A proline in a loop of the enamine deaminase RidA sat where the two chains of an antibody Fv met the target, touched by a heavy-chain tyrosine and a light-chain tryptophan. Every complex described here was modelled and every outcome predicted from those models, with nothing measured.

Target sequence: MTVQHFTPDGMLQPTPYHHVAVGTGAKHVHVSGQIARRADGTPVAPGDLSGQVAQALRNTSVGLTGAGASFADVLRLTFYVTRWSPEKIGDFMAGVESVADEIGLRLPMPPASLIGVDHLFEPDVLVEVEATALLDG

Starting antibody: VH: QVQLVQSGAEVKKPGSSVKVSCKASGYTFTKYVTHWVRQAPGQGLEWMGEIDLPYDTIDYNQRFKGRVTITADESTSTAYMELSSLRSEDTAVYYCARSKHSYQPLLDIWGQGTLVTVSS VL: DIVMTQTPLSLSVTPGQPASISCRSSQSVLLPWGIISLHWYLQKPGQSPQLLIYERSRRASGVPDRFSGSGSGTDFTLKISRVEAEDVGVYYCMQGLNPQYTFGQGTKLEIK

Structure prediction before any mutation:
Amino acid sequence: MTVQHFTPDGMLQPTPYHHVAVGTGAKHVHVSGQIARRADGTPVAPGDLSGQVAQALRNTSVGLTGAGASFADVLRLTFYVTRWSPEKIGDFMAGVESVADEIGLRLPMPPASLIGVDHLFEPDVLVEVEATALLDG
Amino acid sequence: QVQLVQSGAEVKKPGSSVKVSCKASGYTFTKYVTHWVRQAPGQGLEWMGEIDLPYDTIDYNQRFKGRVTITADESTSTAYMELSSLRSEDTAVYYCARSKHSYQPLLDIWGQGTLVTVSS
Amino acid sequence: DIVMTQTPLSLSVTPGQPASISCRSSQSVLLPWGIISLHWYLQKPGQSPQLLIYERSRRASGVPDRFSGSGSGTDFTLKISRVEAEDVGVYYCMQGLNPQYTFGQGTKLEIK
Repeated sequence: MTVQHFTPDGMLQPTPYHHVAVGTGAKHVHVSGQIARRADGTPVAPGDLSGQVAQALRNTSVGLTGAGASFADVLRLTFYVTRWSPEKIGDFMAGVESVADEIGLRLPMPPASLIGVDHLFEPDVLVEVEATALLDG
Repeated sequence: QVQLVQSGAEVKKPGSSVKVSCKASGYTFTKYVTHWVRQAPGQGLEWMGEIDLPYDTIDYNQRFKGRVTITADESTSTAYMELSSLRSEDTAVYYCARSKHSYQPLLDIWGQGTLVTVSS
Repeated sequence: DIVMTQTPLSLSVTPGQPASISCRSSQSVLLPWGIISLHWYLQKPGQSPQLLIYERSRRASGVPDRFSGSGSGTDFTLKISRVEAEDVGVYYCMQGLNPQYTFGQGTKLEIK
């Protein structure tokens, strides 16, 4: 309804995310970068990329829900992963898949980027997730 | 617990149609992709198509596009595959299977198979 | 369509000995982010297929570690380090790249 996710012919596919999101609406939702921390600040899944991806996405879901949105309304996800290498893709995607049903995240995901970085906010943080969404108003 | 249960064997004449059902249980049917794969006697596996309920899309193997119709009834958690204009070479076991998503079909749960025999 | 070619089409193995099955794709099966869309299924006699290995080298739930997958480019291999009687059946590789998914022709494993 408000946001549609799709991959046009001619773009690289299949991918774990759709390439395009199109939305119409007046209310913009931005969720700050989420990391694997509980609300009280307790770290989750130290050293475990899959577990941290899952928790960061759970935290993103809480932010979306608080704004009246869901992953169906997301225009874009951005993942920042420390010291990325191609060998980490299995653990990363296992994290996404482990939580997807729980939080209502369809696969393929909304349009997404994965960007390797040197380090994030704190030394134990392996992944950070940003989301933008759109609501009708 | 998690399972796919298919309708029983059928004997059909050339030129007719067959509709095979596949009932899901033990999981949320509408959050998964359901696939159809067939296997002619003594032969290998052939993918026929899929219905992606999360994104509400259907894709067919182009070899069957004009003859196969895949549908689902969400209220009964049942997928259907209908193959029309049957020929003797359509004699096969027809399987349904599920995957988490359509970007990579990891067929982790399979139905028991439905034998369709086409003979004159 | 991407053609998946398996070799050998059949093999007979003494229990306790290794087995190796090759699968070659007619084109790359690499997905973005480095995922290899190459999967292996086992169909035991009288049963439906079951997922064995996915994404080239990841074992499905409940699959023993004597099964392993490897490969690069268009050439992939399923290995069984020590064949057991329960391993008999037909092994299929599958590509899950584009919506026209295809299987290899199958490799029948038998016990000598």

Numbering runs sequentially along each chain and follows no antibody scheme. At the start, light-chain W33 lay against that proline, target P16, and a largely hydrophobic patch including Y17, I89, F92, M109 and L114. Elsewhere the site was acidic: target E97 hydrogen-bonded to heavy-chain H101, and target D101 formed a salt bridge with heavy-chain K31.

Trial 1 combined heavy-chain Y103M with light-chain R58H. The tyrosine, in CDR-H3, had rested on target T15, P16, M93 and P108, and the arginine, in CDR-L2, on target G90. The variant ranked lower than the start, which remained the current lead. It could not be placed reliably on the target, and neither mutation could be blamed alone.

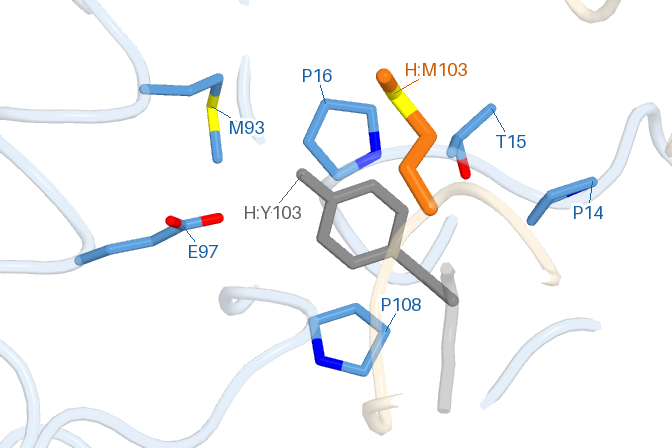
Heavy-chain Y103M is shown with the old side chain in gray, the new one in orange and target residues, including P16, M93 and P108, in blue. The close-ups each come from a single predicted structure, whose polar contacts are dashed; the text goes by what most predictions agree on, which may be fewer bonds.

Trial 2 changed only that tyrosine, with heavy-chain Y103L. Predicted binding was reduced, and the start was retained. Again no dependable pose emerged. Leucine is hydrophobic but lacks the flat aromatic face that packs well against prolines, which may have mattered beside target P16 and P108.

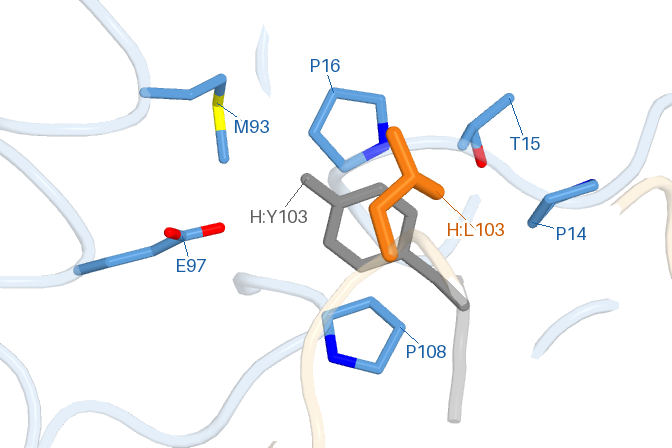
Heavy-chain Y103L is shown among target P14, T15, P16, M93, E97 and P108.

Trial 3 made heavy-chain Q104A, at a CDR-H3 glutamine with no lasting contact with the target. It came out ahead in the prediction and became the current lead. Alanine made no consistent contact either, so the contacts did not explain the gain.

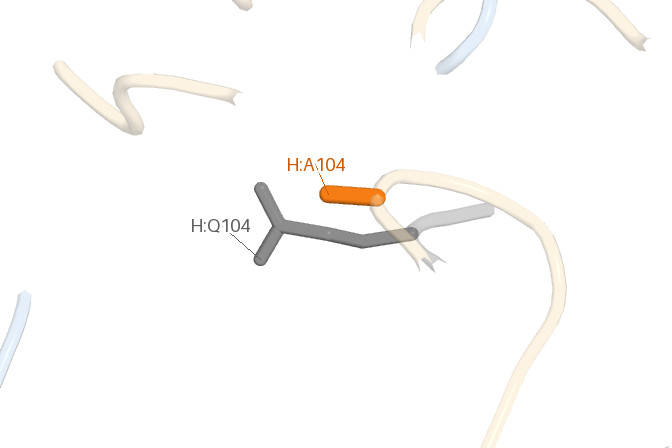
Heavy-chain Q104A is shown, with no target residue near enough to draw.

Trial 4 moved next door with heavy-chain P105G, replacing a proline that also lacked a regular target partner. The modelled interaction got weaker, and the proline stayed. Glycine found no partner, and although some contacts formed elsewhere, heavy-chain Y103 lost its packing on target P108 and light-chain W33 on target M93. Exchanging the most constrained residue for the most flexible probably loosened CDR-H3.

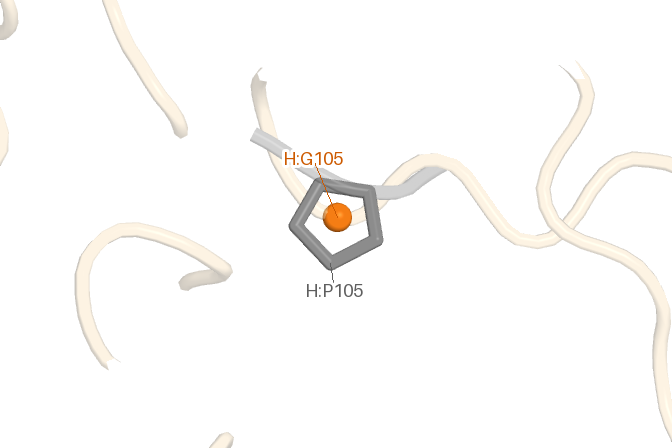
Heavy-chain P105G is shown with the old binder laid onto the new pose and no target residue in range.

Trial 5 paired heavy-chain Y103F with light-chain N98W in CDR-L3. In the current lead, the tyrosine had added packing on target P14 and a hydrogen bond to target E97, while the asparagine touched P14. Predicted binding was essentially unchanged, and neither mutation was kept. Phenylalanine lost the hydrogen bond but preserved the packing and reached target L107, while tryptophan lay against target Q13 and P14. The ring seemed to matter more than the hydroxyl, though one mutation could have offset the other.

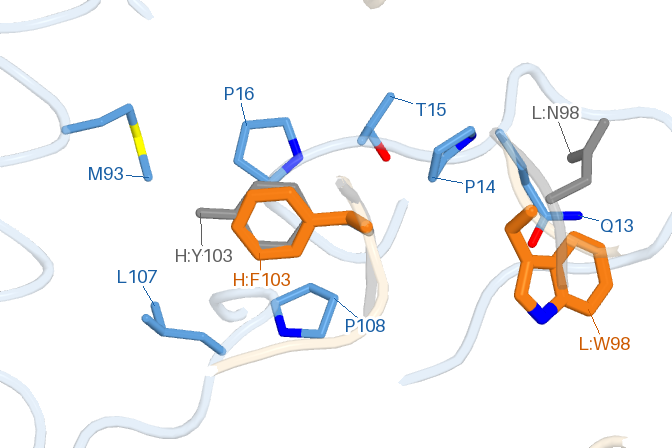
Heavy-chain Y103F and light-chain N98W appear with target residues including Q13, P14, P16 and M93.

Trial 6 introduced heavy-chain Y103V at the same tyrosine, amid target P16, M93 and P108. Predicted affinity was far lower, so the current lead stood. No trustworthy pose was found. Short, branched valine presumably could not span the surface the ring had covered, consistent with the other nonaromatic replacements.

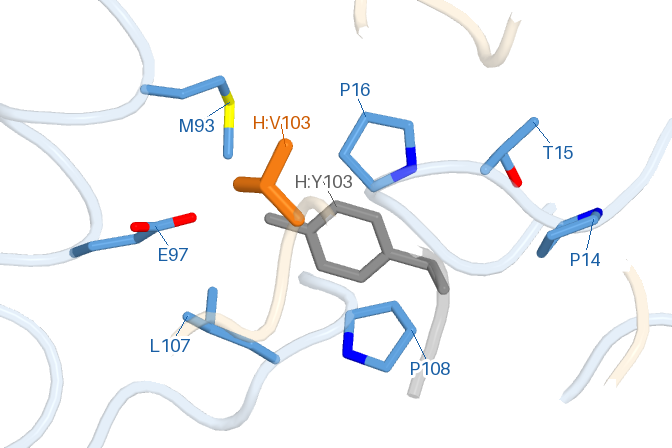
Heavy-chain Y103V is laid onto the earlier design's pose, near target P16, M93, E97 and P108.

Trial 7 turned to CDR-L1 with light-chain P32F, where proline had nestled against target L12 and T15. The variant fell far behind in the prediction and was dropped. Its position on the target was uncertain. The bulky ring may have fitted poorly, or losing proline may have unsettled the loop that presented light-chain W33.

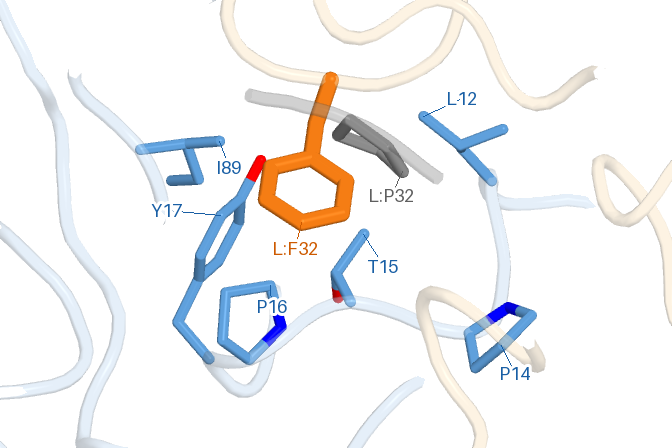
Light-chain P32F is shown near target L12, T15, P16 and Y17.

Trial 8 joined heavy-chain H101E in CDR-H3 to light-chain I35L in CDR-L1. The histidine had hydrogen-bonded to target E97 and touched L107, and the isoleucine had leaned on target P16 and I89. The pair ranked lower and was discarded. Leucine kept the same partners, whereas glutamate still touched L107 but replaced the hydrogen bond with a negative charge close to E97. Repulsion was the likelier cause, although neither mutation was tested alone.

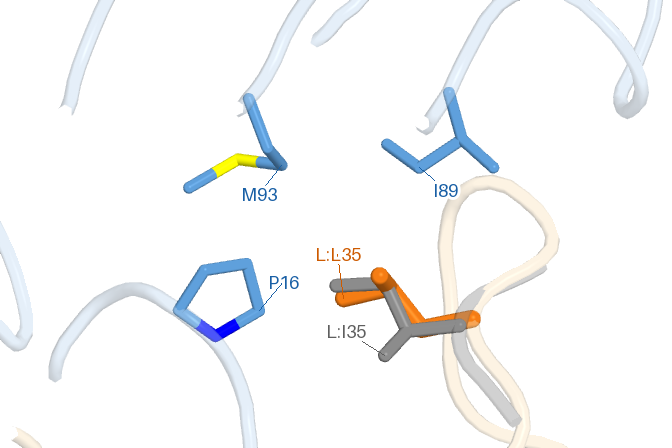
Light-chain I35L is shown beside target P16, I89 and M93.

Trial 9 made two heavy-chain mutations, Y55E in CDR-H2 and S102Y in CDR-H3. The old tyrosine had contacted target H18, R106, L107 and P108, with a hydrogen bond to the P108 backbone, while the serine only grazed P108. Predicted binding improved, and both mutations entered the current lead. Glutamate made only glancing contacts, but the new tyrosine packed against target E97, L107 and P108 and hydrogen-bonded to E97. Heavy-chain H101 switched its hydrogen bond from E97 to the target L107 backbone. A fuller CDR-H3 surface plausibly helped, but this trial could not divide the credit.

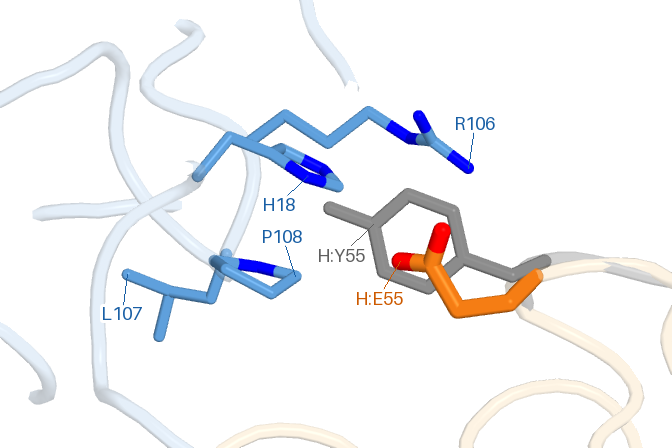
Heavy-chain Y55E is shown with target H18, R106, L107 and P108, the old binder laid onto the new pose.

Trial 10 placed light-chain P99N in CDR-L3, where proline had made no persistent contact. The modelled interaction got stronger, and the mutation was carried forward. Asparagine hydrogen-bonded to target Q13, so the gain probably came from giving that loop residue a polar partner.

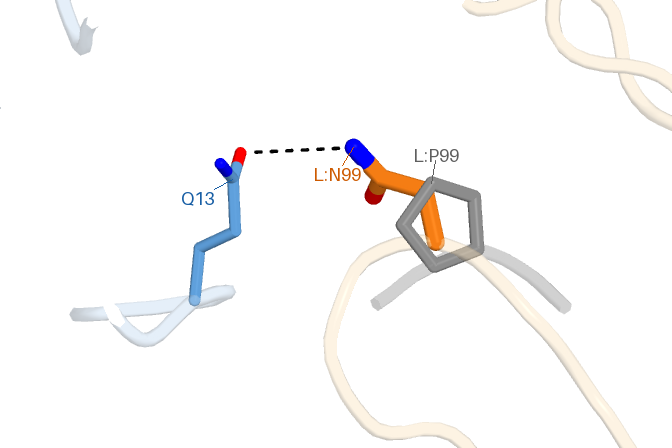
Light-chain P99N is shown next to target Q13.

Trial 11 tested heavy-chain P105I, at a proline that by now rested on target P14. The ranking was about level, and the current lead kept its proline. Isoleucine touched the same residue. Set beside the glycine result, this suggested that a nonpolar residue with limited backbone freedom was enough.

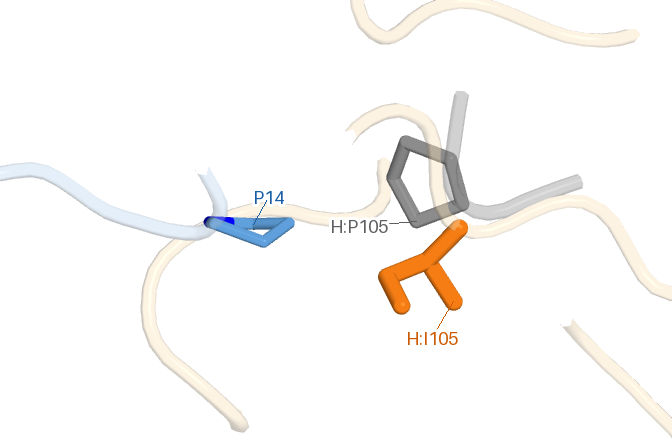
Heavy-chain P105I is shown alongside target P14.

Trial 12 made light-chain P32Q, replacing the proline that contacted target L12 and T15. Predicted affinity was lower, and the mutation was left out. Glutamine kept L12 and hydrogen-bonded to target Y17, but lost T15, and packing was also lost at light-chain L31 and heavy-chain H101 and Y102. Together with the phenylalanine result, this pointed to a need for proline's compact, rigid shape that a new hydrogen bond did not meet.

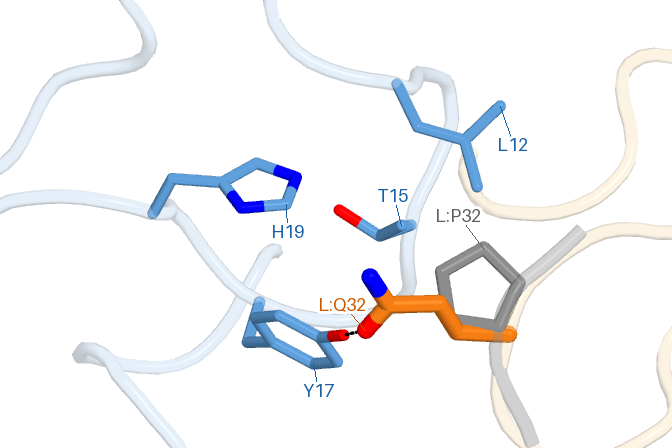
Light-chain P32Q appears with target L12, T15, Y17 and H19.

Trial 13 removed a CDR-L2 charge with light-chain R56A, at an arginine without a stable target contact. Predicted binding hardly moved, and the current lead was retained. Alanine was equally unengaged, suggesting that this position contributed little to the interface.

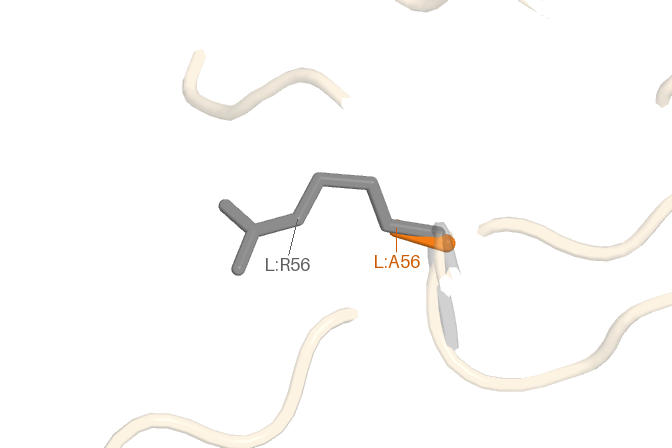
Light-chain R56A is shown, with no target residue close enough to include.

Trial 14 restored the CDR-H2 tyrosine with heavy-chain E55Y. In the current lead, the glutamate hydrogen-bonded to target H18. The reversal came out behind in the prediction, so glutamate stayed. Tyrosine packed against target H18 and P108 without that bond. In this background, a polar partner for the histidine apparently counted for more than aromatic packing.

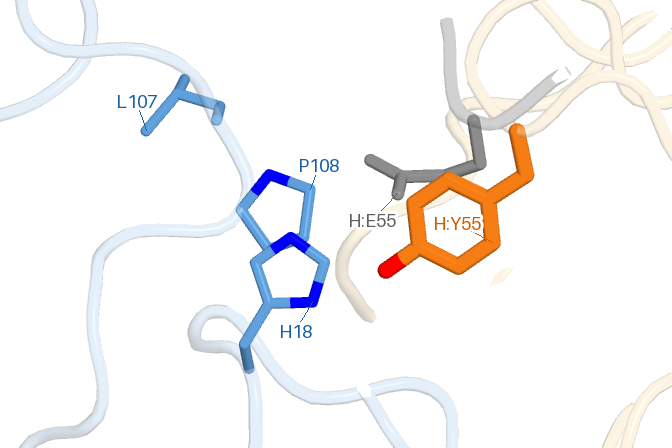
Heavy-chain E55Y is shown with target H18, L107 and P108.

Trial 15 made light-chain L97I in CDR-L3, where leucine only brushed target L12 and Q13. The variant ranked higher and became the current lead. Isoleucine touched those residues just as lightly, but neighbouring light-chain N98 gained packing on L12. Branching closer to the backbone may have adjusted the loop, since the residue's own contacts did not account for the result.

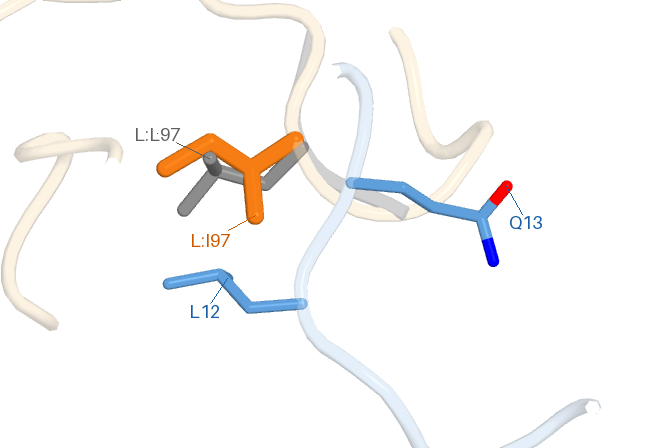
Light-chain L97I is shown near target L12 and Q13.

That variant was the best overall and ranked far higher than the start, with a confidently predicted interface. It carried heavy-chain Y55E, S102Y and Q104A, and light-chain L97I and P99N.

Final antibody: VH: QVQLVQSGAEVKKPGSSVKVSCKASGYTFTKYVTHWVRQAPGQGLEWMGEIDLPEDTIDYNQRFKGRVTITADESTSTAYMELSSLRSEDTAVYYCARSKHYYAPLLDIWGQGTLVTVSS VL: DIVMTQTPLSLSVTPGQPASISCRSSQSVLLPWGIISLHWYLQKPGQSPQLLIYERSRRASGVPDRFSGSGSGTDFTLKISRVEAEDVGVYYCMQGINNQYTFGQGTKLEIK

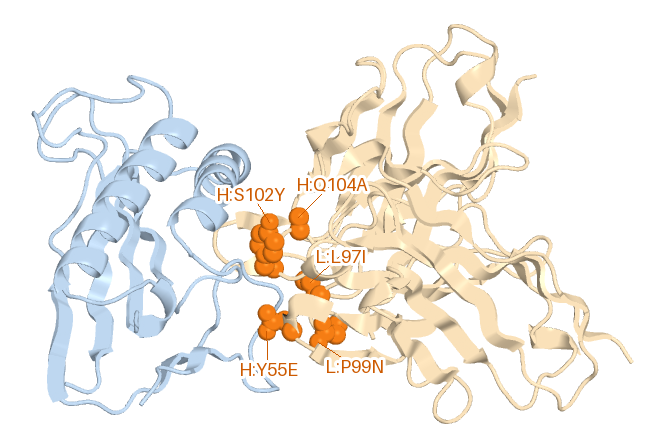
The whole final complex is shown with the target in pale blue, the binder in pale orange and side chains that differ from the start as orange spheres.

Against this target, the predictions favored an aromatic core with polar partners around it. Light-chain W33 covered the hydrophobic patch around target F79, I89, F92 and L114, though it was never varied, and proline was preferred beside it at light-chain 32. Heavy-chain 103 called for an aromatic ring against target P16 and M93. Heavy-chain H101 and Y102 engaged target L107 and P108, although neither was tested alone.

Around that core, the predictions favored glutamate at heavy-chain 55 near target H18, alanine at heavy-chain 104, and isoleucine and asparagine at light-chain 97 and 99 near target Q13. Heavy-chain K31 and K100 supplied positive charges for target D101 and E97. The changes to avoid, as modelled, were a nonaromatic residue at heavy-chain 103, glycine at heavy-chain 105, larger replacements for light-chain P32 and, probably, a negative charge next to target E97.